A phenylalanine on a helix, with other aromatic side chains around it, marks the site on AF_1994 that this nanobody (VHH) is modelled to cover. The target is an uncharacterized protein from Archaeoglobus fulgidus. Every structure and outcome here comes from computation, and none from measurement.

Target sequence: SVTVGHTTVYYTNVPDAKAEVLAGYLQEEFGFTSDTDILLSMSGNEYEVRIPSSYSSPSEVEESFKVYFALLASRVSEEVFFGSPVKLVLVTHQNDELFAVKNQYSFEKAGRVFVYFKGVDREQAFNLANYLESLVGENYDWDVIFEQSEGVYHVVPFVGINDASELTPEMENSYQSMATELEDVLGGDVVVHLVNFEGYEVAAFEG

Starting binder: QVQLVESGGGLVQPGGSLRLSCAASGRTFSYYAMNWVRQPPGKGLEWVSGISSSGGSTTYADSVEGRFTIIRDNDKKMVYLQMTSLKTEDTAVYYCAKGFGRTYFDYEGQGTQVTVSS

The two are predicted to dock like this:
Amino acid sequence: SVTVGHTTVYYTNVPDAKAEVLAGYLQEEFGFTSDTDILLSMSGNEYEVRIPSSYSSPSEVEESFKVYFALLASRVSEEVFFGSPVKLVLVTHQNDELFAVKNQYSFEKAGRVFVYFKGVDREQAFNLANYLESLVGENYDWDVIFEQSEGVYHVVPFVGINDASELTPEMENSYQSMATELEDVLGGDVVVHLVNFEGYEVAAFEG
Amino acid sequence: QVQLVESGGGLVQPGGSLRLSCAASGRTFSYYAMNWVRQPPGKGLEWVSGISSSGGSTTYADSVEGRFTIIRDNDKKMVYLQMTSLKTEDTAVYYCAKGFGRTYFDYEGQGTQVTVSS
Repeated sequence: SVTVGHTTVYYTNVPDAKAEVLAGYLQEEFGFTSDTDILLSMSGNEYEVRIPSSYSSPSEVEESFKVYFALLASRVSEEVFFGSPVKLVLVTHQNDELFAVKNQYSFEKAGRVFVYFKGVDREQAFNLANYLESLVGENYDWDVIFEQSEGVYHVVPFVGINDASELTPEMENSYQSMATELEDVLGGDVVVHLVNFEGYEVAAFEG
Repeated sequence: QVQLVESGGGLVQPGGSLRLSCAASGRTFSYYAMNWVRQPPGKGLEWVSGISSSGGSTTYADSVEGRFTIIRDNDKKMVYLQMTSLKTEDTAVYYCAKGFGRTYFDYEGQGTQVTVSS
């Protein structure tokens, strides 16, 4: 096993150095203040990471946490395992499975703007991250999905409204302007999709 | 990760009011349902109130329904508990906690003491 702070990783079929990086990454991510045991294994080319939680049953896991956990899988894949396949498994303290996800995206960031991307190149993801950081500054946490489908760039920021009824004219104007500007930044047709933290689309704006 | 700091407790007479605050830090706050739990003197943890990640759904323990209101502000990363009509039975250390429902709570803060006494 290997320990960083309160995070201990028990591992099989994984190099010591990778287990230590994972321990440090999860300690920083979760900020564990109590001793926490993580199980790490590799089967085939997929890493499996079992993370204990305070949840007691699958029904207690809120949809928004599942969204977060899925994004985390992509960050762990990219930042710890160099893009290798990762399965994150949320477990009880007794190691019973509650929820599992696999990484779906590559990951890029600018400050606290996190871009999860698929079907676009890393340079475009980097350009998007920097553009968004320039709008919100370095003290704003923003998760954004970025992908291309049928020749259109889809930019999917997570936002703090739950449905379309909360959308103000000022917000509409701001996101419409963003969609238009992003066509120049990305060099093609853009749709900006606002999603709530449960992953449901609340509005869309065509550039 | 979310770090939680509770404040706003104090000494108050029965029938009085207090507003508790929970300041969160970290990028994940908006993904979690949040709860207030309390620990009365010499007793175990007791769930008080919960609020969904969006703030659209609130729940309350029977003993506090109608007297306490839970509120969240995701932009400021704050959770509040507005308490009115306080009773001596409300005396406890109050904690802000991640999670959902009444079965298990993950809290990291020091809590804030509420004492209701004449």

Numbering runs sequentially along each chain, without an antibody scheme. That phenylalanine is target F65, and the starting binder meets it with Y31 and Y32. Elsewhere, binder R27 forms salt bridges with target D141 and D143, and binder Y104 rests on target S54, part of a loop running from S53 to S56. Each design mutates the incumbent, the best design so far, and is compared with it.

## Design 1: positions 100, 102 and 103

F100L/R102S/T103R is predicted to bind slightly worse than the starting binder. Binder F100 has no stable contact, whereas L100 forms backbone hydrogen bonds with target S54 and Y55. Binder positions 102 and 103 remain free of the target. The contacts do not explain the small loss, and the starting binder stays the incumbent.

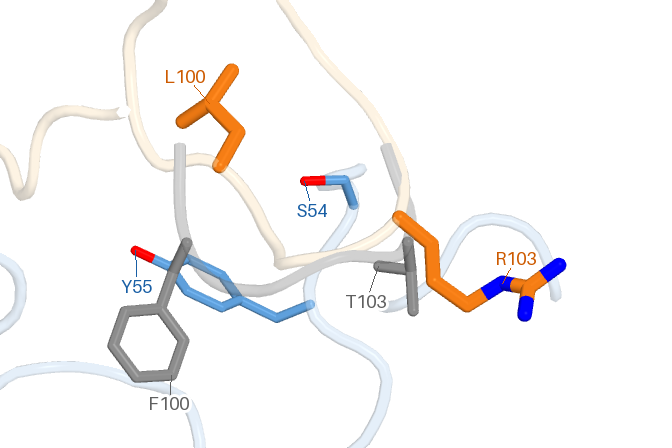
F100L and T103R near target S54 and Y55, with the old binder overlaid on the new pose, old side chains gray, new ones orange and target residues blue. Only one of the repeated predictions is pictured each time, with dashes for its possible hydrogen bonds; the description keeps to bonds found in a majority of the models.

## Design 2: positions 100 and 102 to 104

With F100Y/R102S/T103R/Y104S, predicted affinity increases. Binder Y100 lies against target S54 and Y55. Binder Y104 packs against target S54 and H93, while the smaller S104 gives up H93 and hydrogen bonds to the S54 backbone. R102S/T103R also appears in design 1, so the difference comes from positions 100 and 104, separately or together. A short hydroxyl side chain may suit this loop's accessible backbone. This design becomes the incumbent.

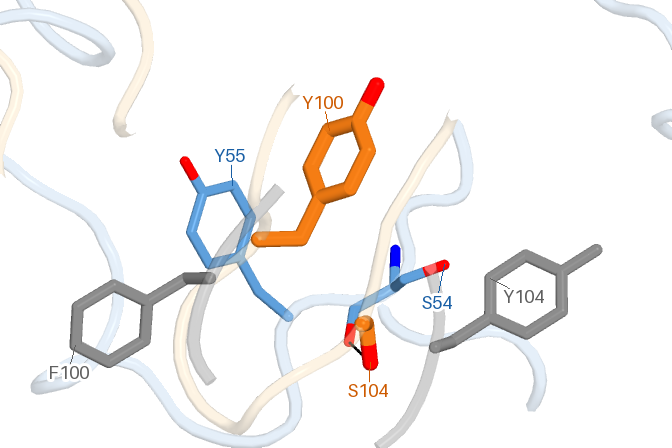
F100Y and Y104S beside target S54 and Y55, with the old binder overlaid on the new pose.

## Design 3: positions 98, 103 and 104

K98R/R103H/S104Y weakens the modelled interaction. Binder R98 hydrogen bonds to the backbone of target F30, a residue the lysine only grazes, and binder H103 brushes target S54. The restored Y104 still contacts S54 but lacks the serine's hydrogen bond. That loss is a plausible cause, though it is not isolated. The incumbent stays.

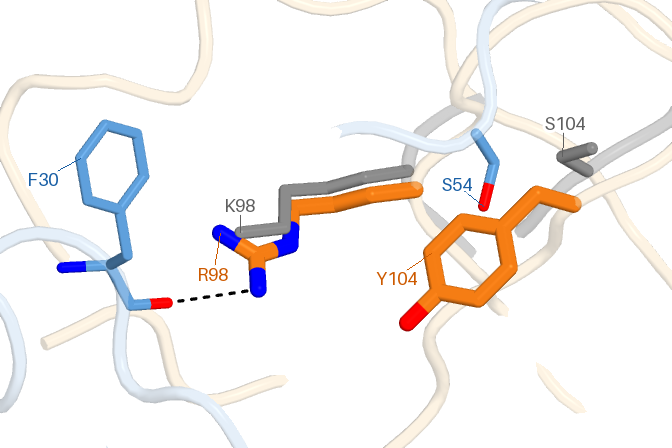
S104Y and K98R with target F30 and S54.

## Design 4: positions 100 and 105

Predicted affinity decreases with Y100F/F105Y. Without its hydroxyl, the binder's ring at 100 leaves target S54, keeps Y55 and reaches F30, S53 and F65. Neither residue at binder position 105 holds a contact. The broader packing offers no clear explanation for the decline, and either mutation could be responsible. Both are dropped.

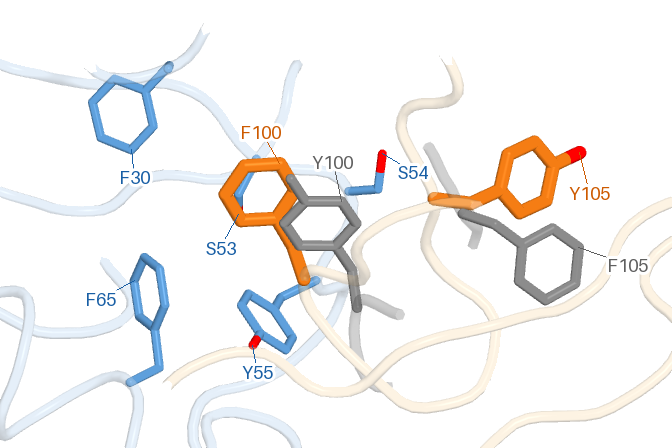
Y100F and F105Y with target F30, S53, S54, Y55 and F65.

## Design 5: positions 100 and 103

Y100W/R103K is predicted to bind worse. Binder W100 trades the tyrosine's packing for target F30, S53 and F65, and its backbone bonds to that of Y55. Binder K98 gains a bond to the target F30 backbone, while position 103 stays unengaged. However, binder S104 loses its hydrogen bond and packing with target S54, which may outweigh the gains. Design 2 remains the incumbent.

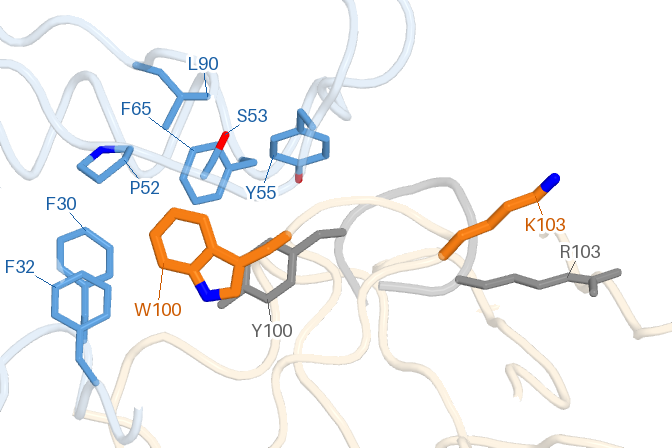
Y100W and R103K with target residues including F30, S53, Y55 and F65.

## Design 6: positions 98 and 104

K98R/S104T leaves predicted affinity about the same. In place of the lysine's glancing contact with target F30, binder R98 hydrogen bonds to target Y55 and lies against Y55 and F65. Binder T104 loses the serine's bond and hardly reaches target S54. Farther away, binder D75 gains a bond to target Y140. Gains and losses may cancel, and neither mutation is kept.

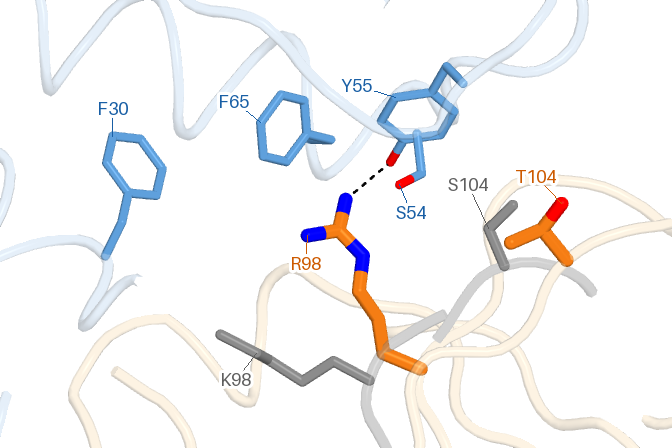
K98R and S104T with target F30, S54, Y55 and F65.

## Design 7: positions 28 and 30

With T28Q/S30Y, the modelled interaction gets stronger. Binder T28 simply rests on target Y68. The longer Q28 keeps that contact, reaches target F30, and hydrogen bonds to Y68 and the E29 backbone. Binder Y30 retains the serine's contact with target F197 and adds packing against D141 and a bond to its backbone. Longer side chains with polar tips seem to suit this surface, though their separate contributions are unknown. Both mutations carry forward.

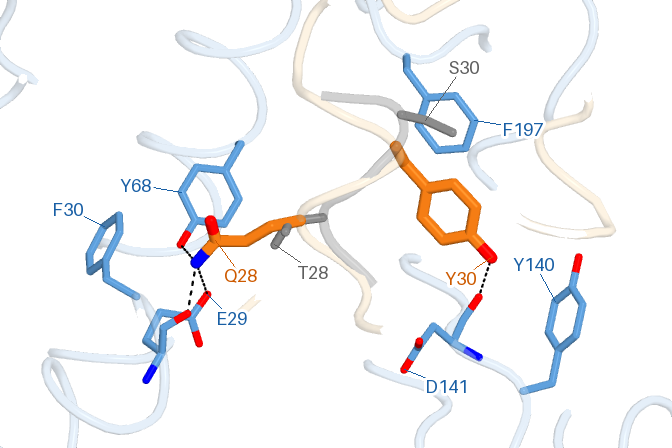
T28Q and S30Y with target E29, F30, Y68, Y140, D141 and F197.

## Design 8: positions 33, 100 and 106

A33H/Y100W/D106Q lowers predicted affinity. Binder H33 bonds to target E62 through its side chain, where alanine uses its backbone. Binder W100 extends beyond the tyrosine's contacts to target F30, F32, S53 and F65. Binder Q106 bonds to the target G31 backbone, whereas D106 only skims target S54.

The pose also shifts, and binder Q1 loses its contacts with target E29 and G31. Accommodating these larger side chains together may cost more than their contacts return. Design 7 remains the incumbent.

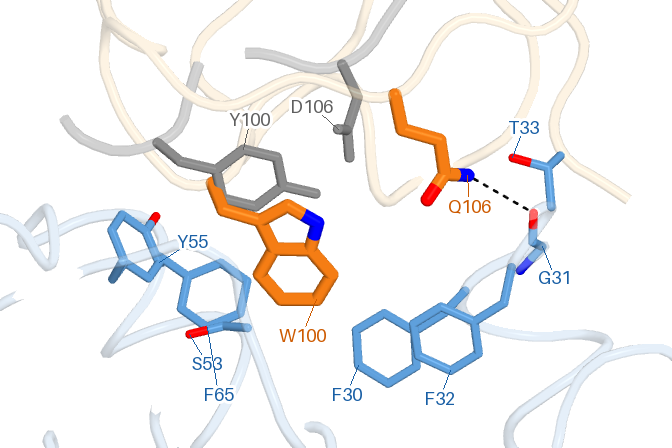
Y100W and D106Q with target residues including F30, G31, F32, Y55 and F65.

## Design 9: positions 99, 100 and 106

G99T/Y100W/D106Q is predicted to bind slightly better. Binder T99 supplies a side chain against target Y55, which glycine scarcely reaches. Binder W100 settles among target F30, F32, I51, S53 and F65, a largely hydrophobic setting suited to an indole, and bonds backbone to backbone with target S54. Binder Q106 bonds to the backbone of target F30 and G31. Binder S102 now engages target S54 and S56, although binder Y30 lets go of target D141.

Design 8 shares Y100W/D106Q, so the difference lies in adding T99, retaining A33, or both. This design becomes the incumbent.

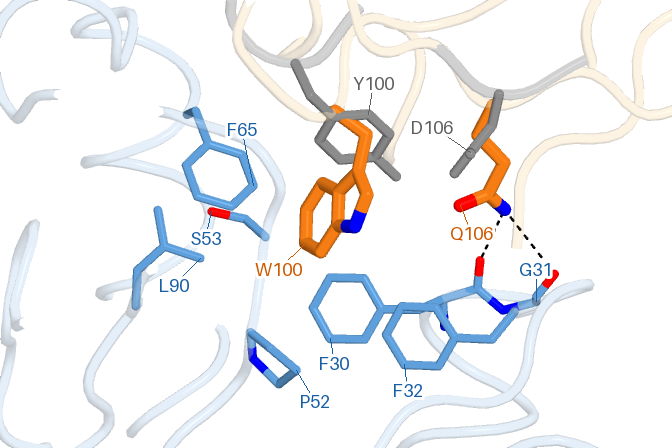
Y100W and D106Q with target residues including F30, G31, F32 and F65, the old binder overlaid on the new pose.

## Design 10: position 103

R103K makes no appreciable difference to the modelled interaction. Neither side chain holds on to the target, and the positive charge is conserved. Other contacts shift, with binder Q106 gaining target F32 and binder T99 losing target Y55, apparently to little net effect. R103 stays.

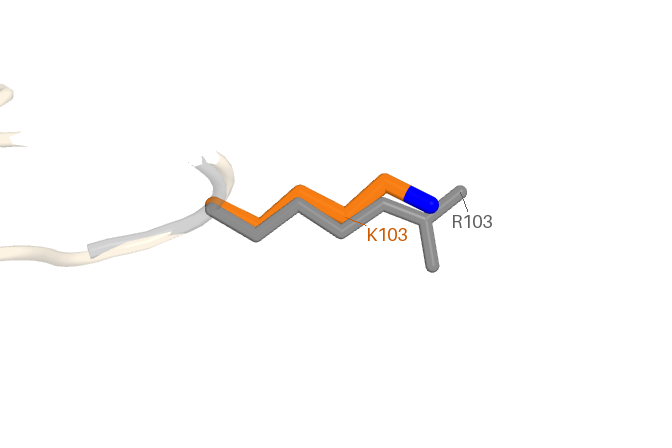
R103K, with no target residue near enough to draw.

## Design 11: positions 32, 33 and 104

Predicted affinity is essentially unchanged by Y32W/A33H/S104T. Binder W32 keeps the tyrosine's contact with target F65 and adds F30. Binder H33 and T104 pack against target E62 and S54 respectively, where their predecessors form hydrogen bonds. Added packing may roughly offset the lost polar contacts. The incumbent stands.

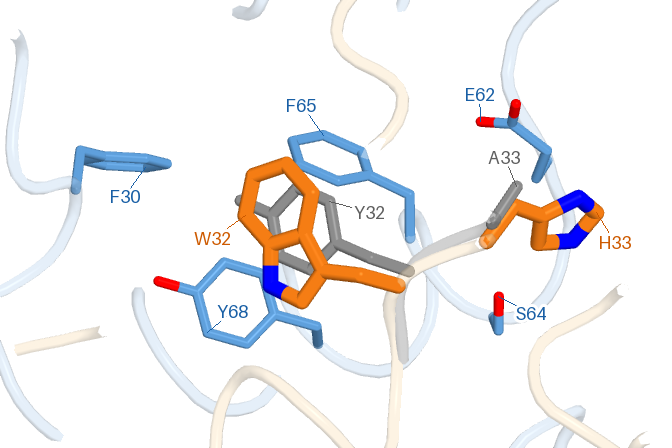
Y32W and A33H with target F30, E62, S64, F65 and Y68.

## Design 12: position 98

K98R alone is predicted to bind about as well as the incumbent. The arginine turns a marginal contact with target F30 into a hydrogen bond to its backbone, and binder Q1 picks up target E28. Meanwhile, binder Q28, Y31 and A33 lose bonds to target Y68, F65 and E62 respectively. This looks like an even exchange, and K98 stays.

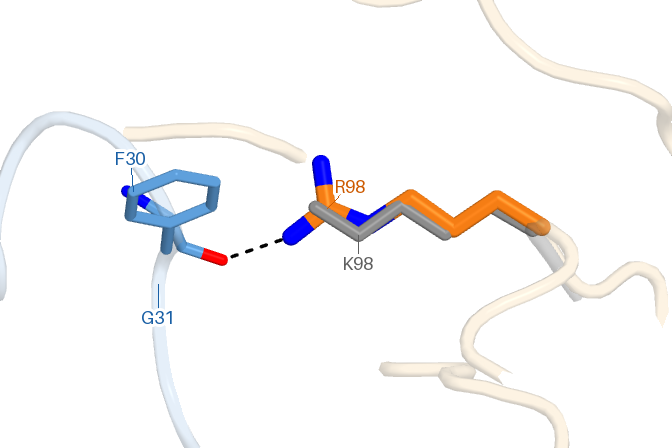
K98R beside target F30 and G31.

## Design 13: position 27

With R27F, predicted affinity decreases sharply. Binder R27 forms salt bridges with target D141 and D143, lies against F114 and bonds to the R112 backbone. Phenylalanine offers neither the charge nor the side-chain hydrogen bond donors. The mutant cannot be placed reliably on the target, so its contacts are unknown, but the likely cause is the loss of an electrostatic anchor. R27 is retained.

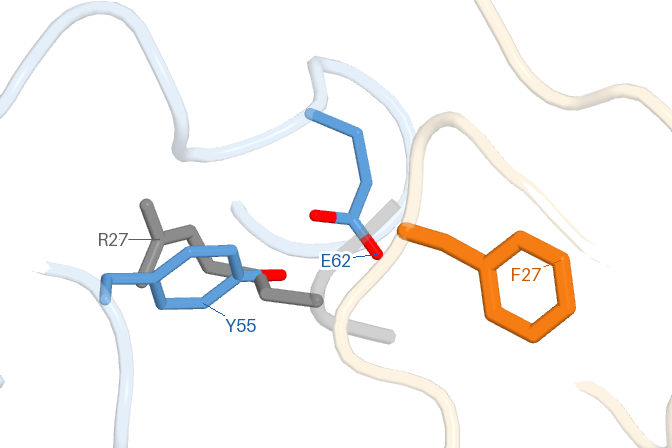
R27F with target Y55 and E62, the old binder overlaid on the new pose.

## Design 14: positions 33, 98 and 104

A33H/K98R/S104T leaves the modelled interaction about level. As in design 11, binder H33 and T104 replace hydrogen bonds to target E62 and S54 with packing. As in design 12, binder R98 bonds to the target F30 backbone. These exchanges appear to balance again, and none is kept.

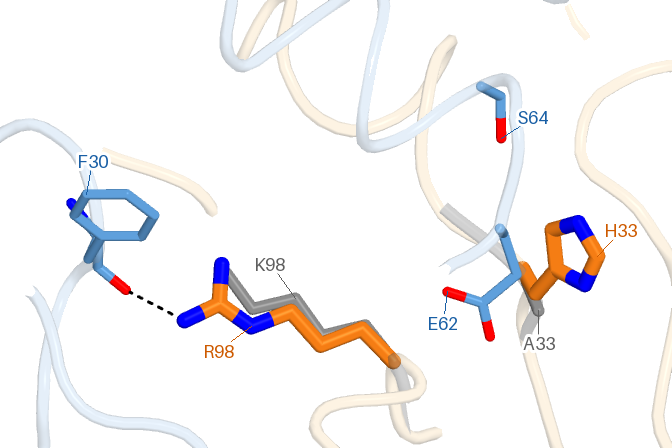
A33H and K98R with target F30, E62 and S64.

## The final design

Design 9 is the best overall, carrying T28Q/S30Y/G99T/F100W/R102S/T103R/Y104S/D106Q. It is predicted to bind far better than the starting binder, with moderate confidence in the modelled interface.

Final binder: QVQLVESGGGLVQPGGSLRLSCAASGRQFYYYAMNWVRQPPGKGLEWVSGISSSGGSTTYADSVEGRFTIIRDNDKKMVYLQMTSLKTEDTAVYYCAKTWGSRSFQYEGQGTQVTVSS

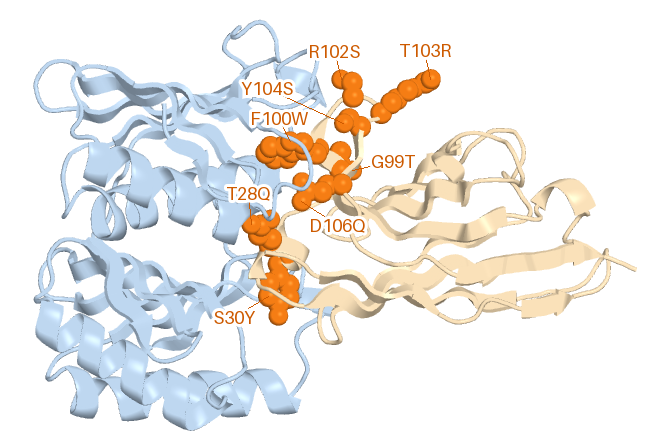
The whole final complex, with the target pale blue, the binder pale orange and side chains that differ from the start as orange spheres.

## What this target wants

The predictions most clearly favor arginine at binder position 27, facing target D141 and D143. Beside it, they favor the pair Q28 and Y30, which reach target E29, Y68 and F197. Binder Y31 and Y32 cover the helix around target F65, though Y31 is never varied.

At the target's aromatic cluster, the favored binder combination is T99 against Y55, a large ring at 100, and an amide at 106 for the F30 and G31 backbone. Its predicted advantage is slight and depends on context, since the other designs introducing W100 fare worse. Small hydroxyl side chains at binder 102 and 104 hydrogen bond along the target loop at S54 and S56.

Binder positions 98 and 103 accept either lysine or arginine with little predicted change. The predictions argue against phenylalanine at 27 and, less firmly, against returning to tyrosine at 104. They also discourage choosing a mutation for its local contacts alone, because those gains often come with losses elsewhere in the interface.